# Side-chain changes in a minibinder against a Caenorhabditis remanei F-box associated protein

The target is an F-box associated domain-containing protein from Caenorhabditis remanei.

Target sequence: MEIDCKSVVLRKNLIWDMKWNVFLQKWIAMETNQNLEYLELDHRELNVFRHRVLYGIPHEVVDEGVKRVLKIRSDATQEIRGGIDIKRIDGKTATFFEYRTTRIQFLAMSVH

Starting binder: ESLKVILTVNGKEYVLILSKKNPRATIESPDYIIEAVLKGDTLFLENIGDKPVFSVDFSFELLN

This is the structural model for those sequences.
């Protein structure tokens, strides 16, 4: 049976903002993780992520009135409002958004 | 077929090979314990030790 790993979930890690900036620059350039389609980060706030991680990376802050249905893990989907978009050199978009349940809050990235 | 995972933790590189038959690996050191689990289409990476880990990077690719 073929392995088709497309998602990564990180738990109980502290995010070092400089390290994630370099991680994303490599992904944008298609140098690593080309098959990555979904990522869960242990980072709490989207606006803080924008300022501390996305420095030097072109991105678009999508208006809160814009709704999109994005793929998450295991063929599931999530409707989100707004988010922050980055572009890979091949034209794919990664959207960062806050994912919250009553017990858990984290940041997610979905590639579309 | 298998999944190659390169995990860098605090500057030290680990190479993990995961498959449906061997879906788990644990990296142990005095400073951290990290578990990698392949389940379905998802790679779970968790710090199961009692100390924070400040510098984690990963990449993965399929092996034939």
């Amino acid at each position: 049976m073929e392995i088709d790993c497309k998602s990564v979930v990180l738990r109980k890690n502290l995010i070092w903002d400089m390290k994630w900036n370099v991680f994303l620059q490599k992904w944008i350039a298609m140098e690593t993780n080309q098959n990555l389609e979904y990522l869960e980060l242990d980072h709490r706030e989207l606006n803080v992520f924008r300022h501390r991680v996305l420095y030097g990376i072109p991105h678009e802050v999508v208006d809160e009135g814009v709704k999109r249905v994005l793929k998450i893990r295991s063929d599931a989907t999530q409707e989100i409002r707004g988010g922050i978009d980055i572009k890979r050199i091949d034209g794919k978009t990664a959207t960062f958004f806050e994912y919250r349940t009553t017990r858990i809050q984290f940041l997610a990235m979905s590639v579309h | 077929e298998s999944l190659k995972v390169i995990l860098t933790v605090n500057g030290k590189e680990y190479v993990l090979i995961l498959s449906k038959k061997n879906p788990r690996a644990t990296i142990e050191s005095p400073d951290y314990i990290i578990e990698a689990v392949l389940k379905g289409d998802t790679l779970f990476l968790e710090n199961i030790g009692d100390k924070p880990v400040f510098s984690v990077d990963f990449s993965f690719e399929l092996l034939n």

All structures and effects on binding are a model's predictions, not measurements.

1. E1M and F58Y alter the binder's Glu1, which touches target Glu2 and Ile3, and Phe58, which sits against target Val8, Leu10, Phe23, Asn33 and Leu39. The pair likely makes the binder much looser than the starting design. Neither new residue keeps a steady contact. Tyrosine's hydroxyl may suit this largely nonpolar patch poorly, though Met1 could share the blame.

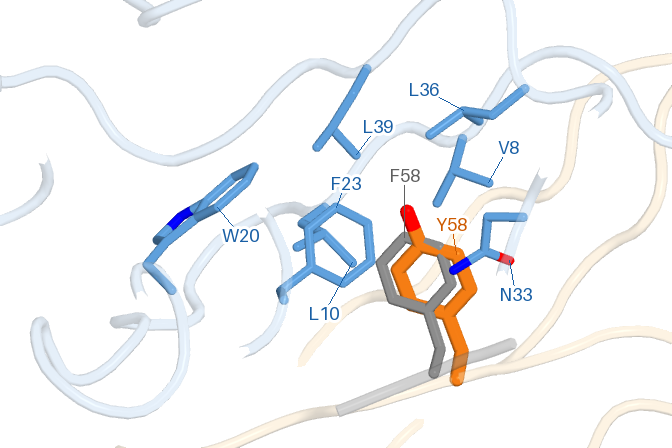
F58Y near target Val8, Leu10, Phe23 and Leu39, with the old side chain gray, the new one orange and target residues blue. Only one of the repeated predictions is pictured each time, with dashes for its possible hydrogen bonds; the description keeps to bonds found in a majority of the models.

2. E1K and V53P replace the same Glu1 and the binder's Val53, which grazes target Asn13 and Leu14. The predicted hold on the target tightens, and this mutant becomes the best design so far. Lys1 forms a salt bridge with target Glu2, while Pro53 makes little contact. Exchanging like charges for opposite ones plausibly helps, although proline may also stiffen its loop.

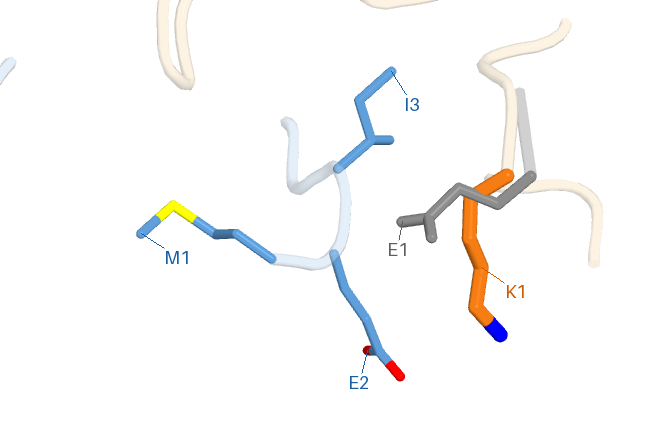
E1K beside target Met1, Glu2 and Ile3.

3. P52E and F54R change binder loop residues that brush target Asn13 and Trp16, respectively. Predicted binding is about the same, and neither change is kept. Both new side chains stay at the fringe, apparently without a partner for their charges.

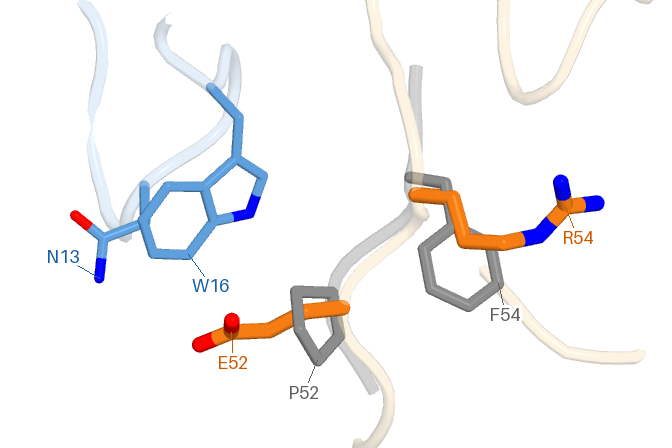
P52E and F54R near target Asn13 and Trp16.

4. F54S and V56M replace the binder's Phe54, marginally touching target Trp16, and Val56, which rests on target Leu14 and Ile15. The model indicates a stronger interaction, and both changes are carried forward. Ser54 has no steady contact here, and Met56 lies against target Ile15. The contacts do not explain the gain.

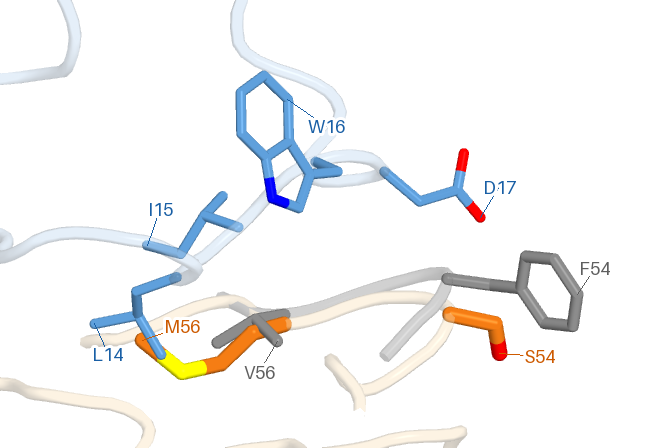
V56M and F54S near target Leu14, Ile15 and Trp16.

5. L43N and E46W fall in the binder strand that pairs with the target's backbone, where Leu43 touches target Val8 and Glu46 touches target Arg11. They yield a much looser predicted binder. Asn43 keeps the backbone hydrogen bonds but loses Val8, and Trp46 still meets Arg11. Losing a hydrophobic contact and a negative charge near arginine could both cost.

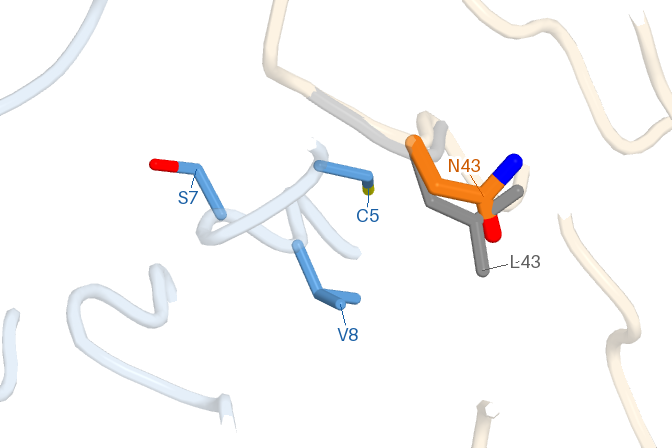
L43N beside target Cys5, Ser7 and Val8.

6. S2Y and P52Y replace the binder's Ser2, which grazes target Ile3, and Pro52, now without steady contact. The computed result matches the best design so far, which stands. Tyr2 remains peripheral, while Tyr52 reaches target Lys12, Asn13 and Leu14. Added contact at this edge evidently need not improve a design.

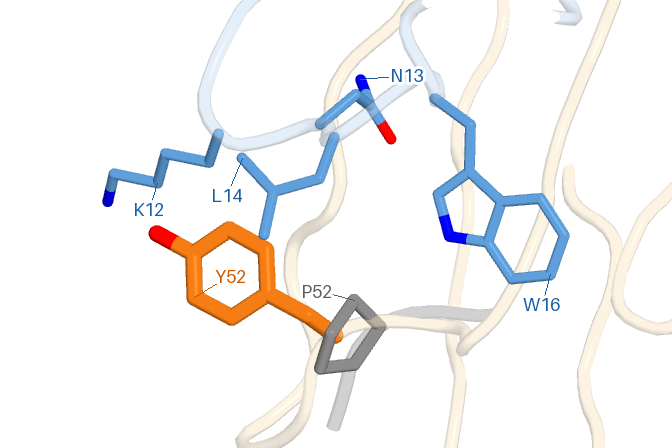
P52Y near target Lys12, Asn13 and Leu14.

7. L3A and L18V shorten the binder's Leu3, which touches target Cys5, and Leu18, which skims target Ile3. The binder is likely far looser. Neither replacement holds a steady contact, binder Leu38 loses Cys5, and binder Asp41 loses its backbone bonds to target Lys6 and Ser7. The lost bulk may have supported this end of the interface.

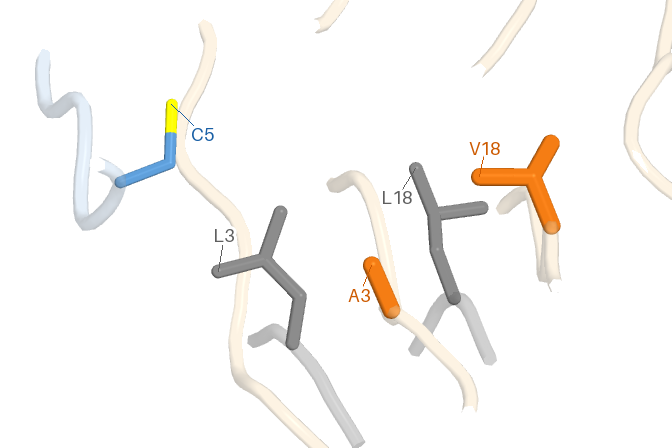
L3A and L18V with target Cys5.

8. S19T and S55D alter the binder's Ser19, in slight contact with target Ile3, and Ser55, currently without a steady partner. The modelled hold tightens, making this mutant the best design so far. Thr19 stays marginal, but Asp55 meets target Trp16 and forms a salt bridge with target Lys19. Binder Phe58 also gains target Ile15 and Trp20. The charge pair is the likeliest cause, though it is not tested alone.

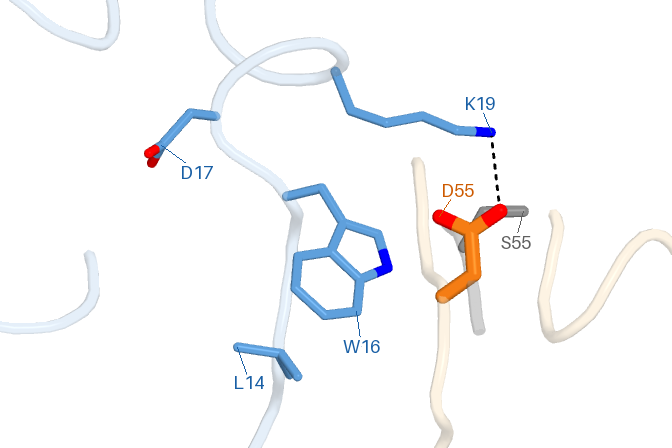
S55D near target Trp16 and Lys19.

9. L3V and D57T replace the binder's Leu3, against target Cys5, and Asp57, against target Lys19. Predicted binding is essentially unchanged, so neither is adopted. Val3 touches target Ile3 and Cys5, while Thr57 only brushes target Lys19 and Phe23. Valine seems an adequate nonpolar substitute, and binder Asp55 may satisfy the lysine by itself.

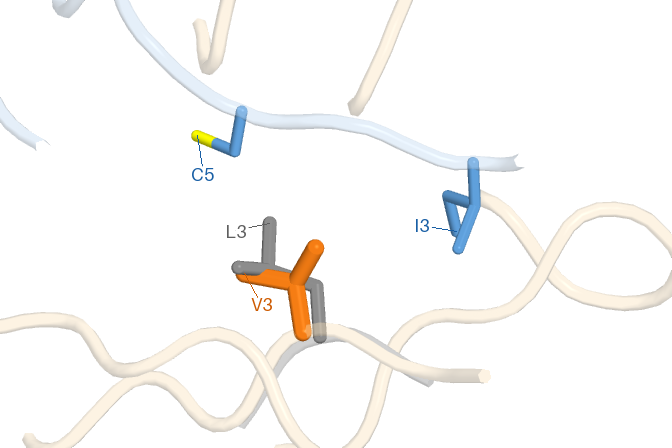
L3V beside target Ile3 and Cys5.

10. E46D and F58L shrink the binder's Glu46, on target Arg11, and Phe58, among target Val8, Leu10, Ile15, Trp20 and Phe23. They greatly weaken the predicted interaction. Asp46 still touches Arg11, but Leu58 retains only Ile15, and several hydrogen bonds along the paired strand disappear. Leucine probably underfills the hydrophobic patch, although Asp46 may contribute.

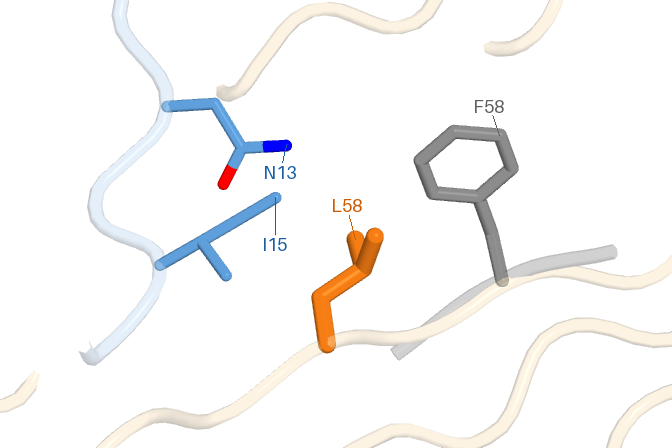
F58L near target Asn13 and Ile15, with the old binder laid onto the new pose.

11. I34H and L45K replace the binder's Ile34, which grazes target Asn13, and Leu45, which lies on target Leu10 within the paired strand. The result is a looser binder in the model. His34 makes no steady contact. Lys45 keeps leucine's contacts and adds a hydrogen bond to Asn13, but binder Leu43 loses target Val8. A charge beside hydrophobic residues may cost more than the bond returns.

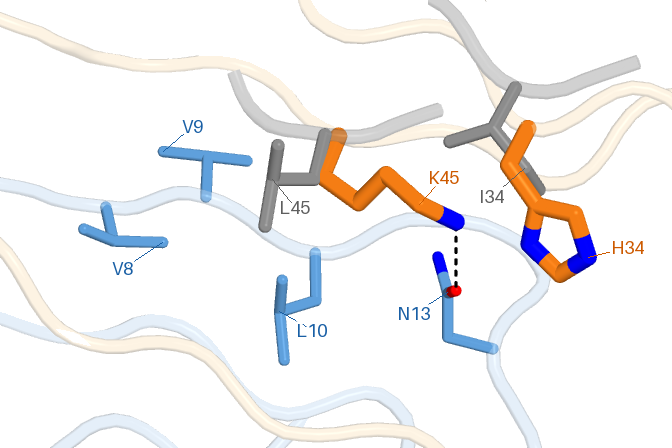
L45K and I34H near target Val8, Val9, Leu10 and Asn13.

12. L3N and P53Y change the binder's Leu3, on target Cys5, and Pro53, lightly touching target Asn13 and Leu14. The mutant is a large predicted regression. Asn3 touches target Ile3 and hydrogen-bonds to the Cys5 backbone, while Tyr53 skims target Trp16. The binder shifts, and its Leu38 and Leu43 lose target Ile3 and Val8, respectively. A polar residue may unsettle this nonpolar cluster, though losing proline could also matter.

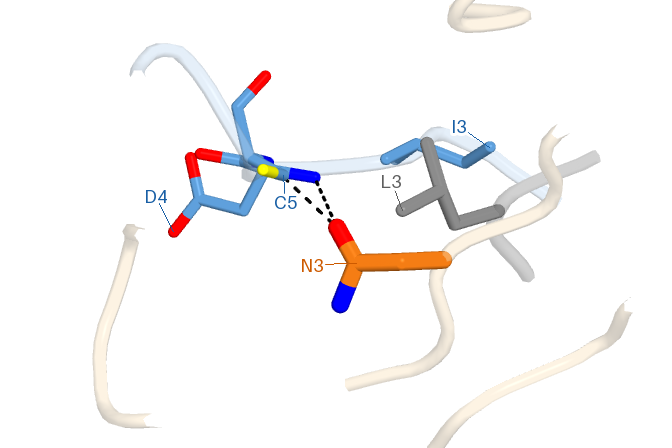
L3N beside target Ile3, Asp4 and Cys5.

13. L43V and N47K alter the binder's Leu43, on target Val8, and Asn47, which hydrogen-bonds to the backbone of target Arg11 and Lys12. The binder likely becomes much looser. Val43 touches target Cys5 instead of Val8, and Lys47 loses the bond to Lys12. Valine may be too short, and lysine brings positive charge to an already positive stretch.

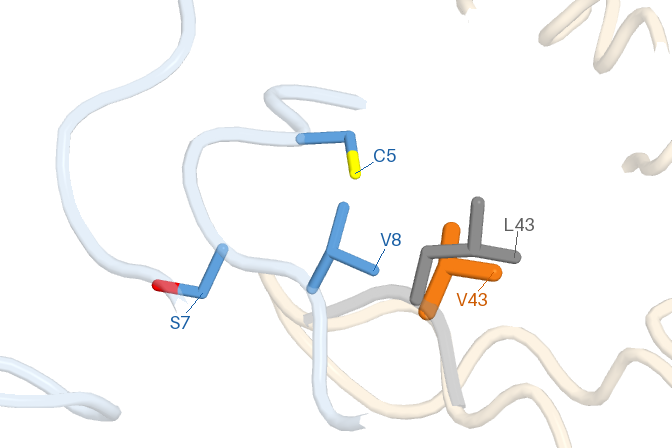
L43V beside target Cys5, Ser7 and Val8.

14. L43F and L62F enlarge the binder's Leu43, on target Val8, and Leu62, on target Asp4. The computed hold loosens sharply. Phe43 keeps leucine's contacts and Phe62 adds target Ile3 and Cys5, but binder Phe60 loses Cys5 and its hydrogen bond to target Asn33. The rings may crowd their neighbors.

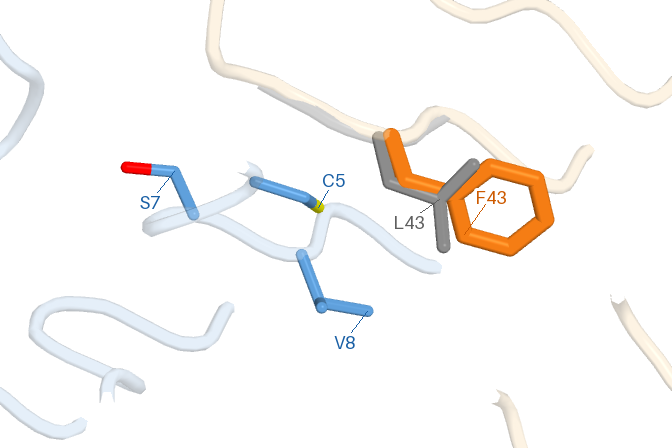
L43F beside target Cys5, Ser7 and Val8.

15. K1V and L62F replace the binder's Lys1, salt-bridged to target Glu2, and Leu62, on target Asp4. Predicted binding is weaker. Val1 only brushes target Ile3, while Phe62 spreads across target Ile3, Asp4, Cys5 and Asn35. The broader contact apparently fails to offset the lost salt bridge, or is itself unfavorable.

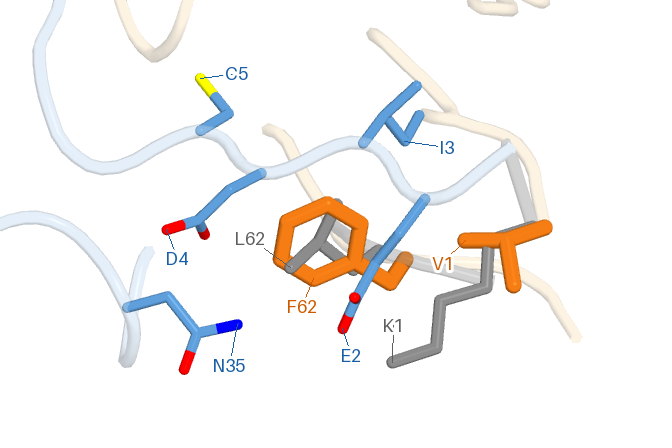
L62F and K1V near target Glu2, Ile3, Asp4, Cys5 and Asn35.

16. N47H and F58W change the binder's Asn47, bonded to the target Lys12 backbone, and Phe58, in the hydrophobic patch around target Leu10. The pair weakens the modelled interaction. His47 loses that bond, and Trp58 keeps most of the patch, trading target Ile15 for Leu39. The missing bond or an imperfect fit of the larger ring could be responsible.

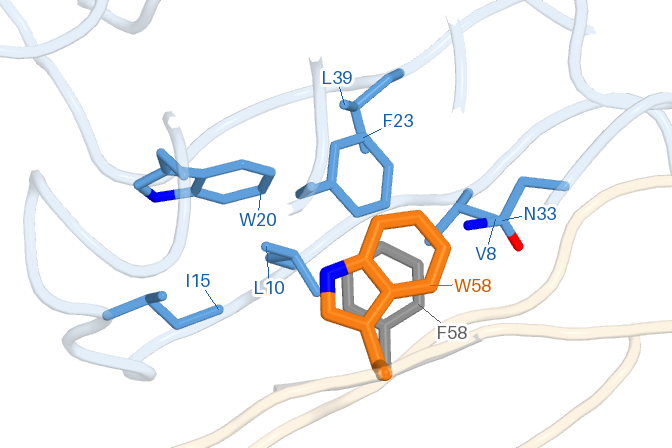
F58W among target Val8, Leu10, Ile15, Trp20, Phe23 and Leu39.

17. L3F and E46D replace the binder's Leu3, on target Cys5, and Glu46, on target Arg11. They yield a far looser predicted binder. Both contacts persist, but binder Phe60 loses Cys5, and binder Asp41 approaches the like-charged target Asp75. Crowding by Phe3 or the shorter reach of Asp46 may be at fault.

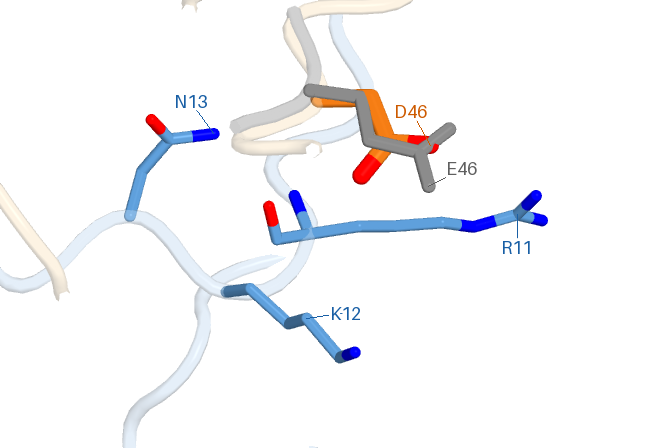
E46D beside target Arg11, Lys12 and Asn13.

The best design overall is mutant 8, carrying E1K, S19T, V53P, F54S, S55D and V56M. It is predicted to bind far better than the starting design, with a confidently modelled interface.

Final binder: KSLKVILTVNGKEYVLILTKKNPRATIESPDYIIEAVLKGDTLFLENIGDKPPSDMDFSFELLN

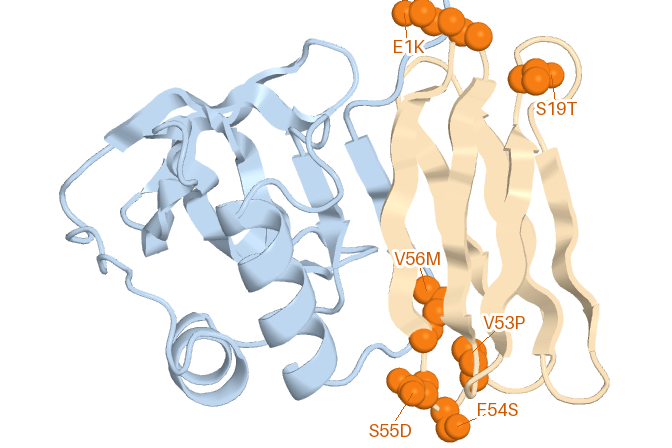
The final complex, with the target pale blue, the binder pale orange and side chains that differ from the start as orange spheres.

The predictions favor a binder whose residues 41 to 47 pair backbone to backbone with target Lys6 through Arg11. Along this stretch they favor Leu43 against target Val8, Leu45 against target Leu10, Glu46 beside target Arg11, and Asn47 bonding to the target Lys12 backbone. Binder Phe58 suits the patch formed by target Val8, Leu10, Ile15, Trp20 and Phe23, while binder Leu38, Phe60 and a medium aliphatic residue at position 3, leucine or valine, cover target Cys5. At the edges, the favored residues offer complementary charge: Lys1 for target Glu2 and Asp55 for target Lys19.

Because changes come in pairs, these preferences remain inferences. The predictions argue against polar, much smaller or bulkier replacements at binder positions 3, 43 and 58, a charge at 45 and phenylalanine at 62. Extra contacts alone do not reliably improve predicted binding.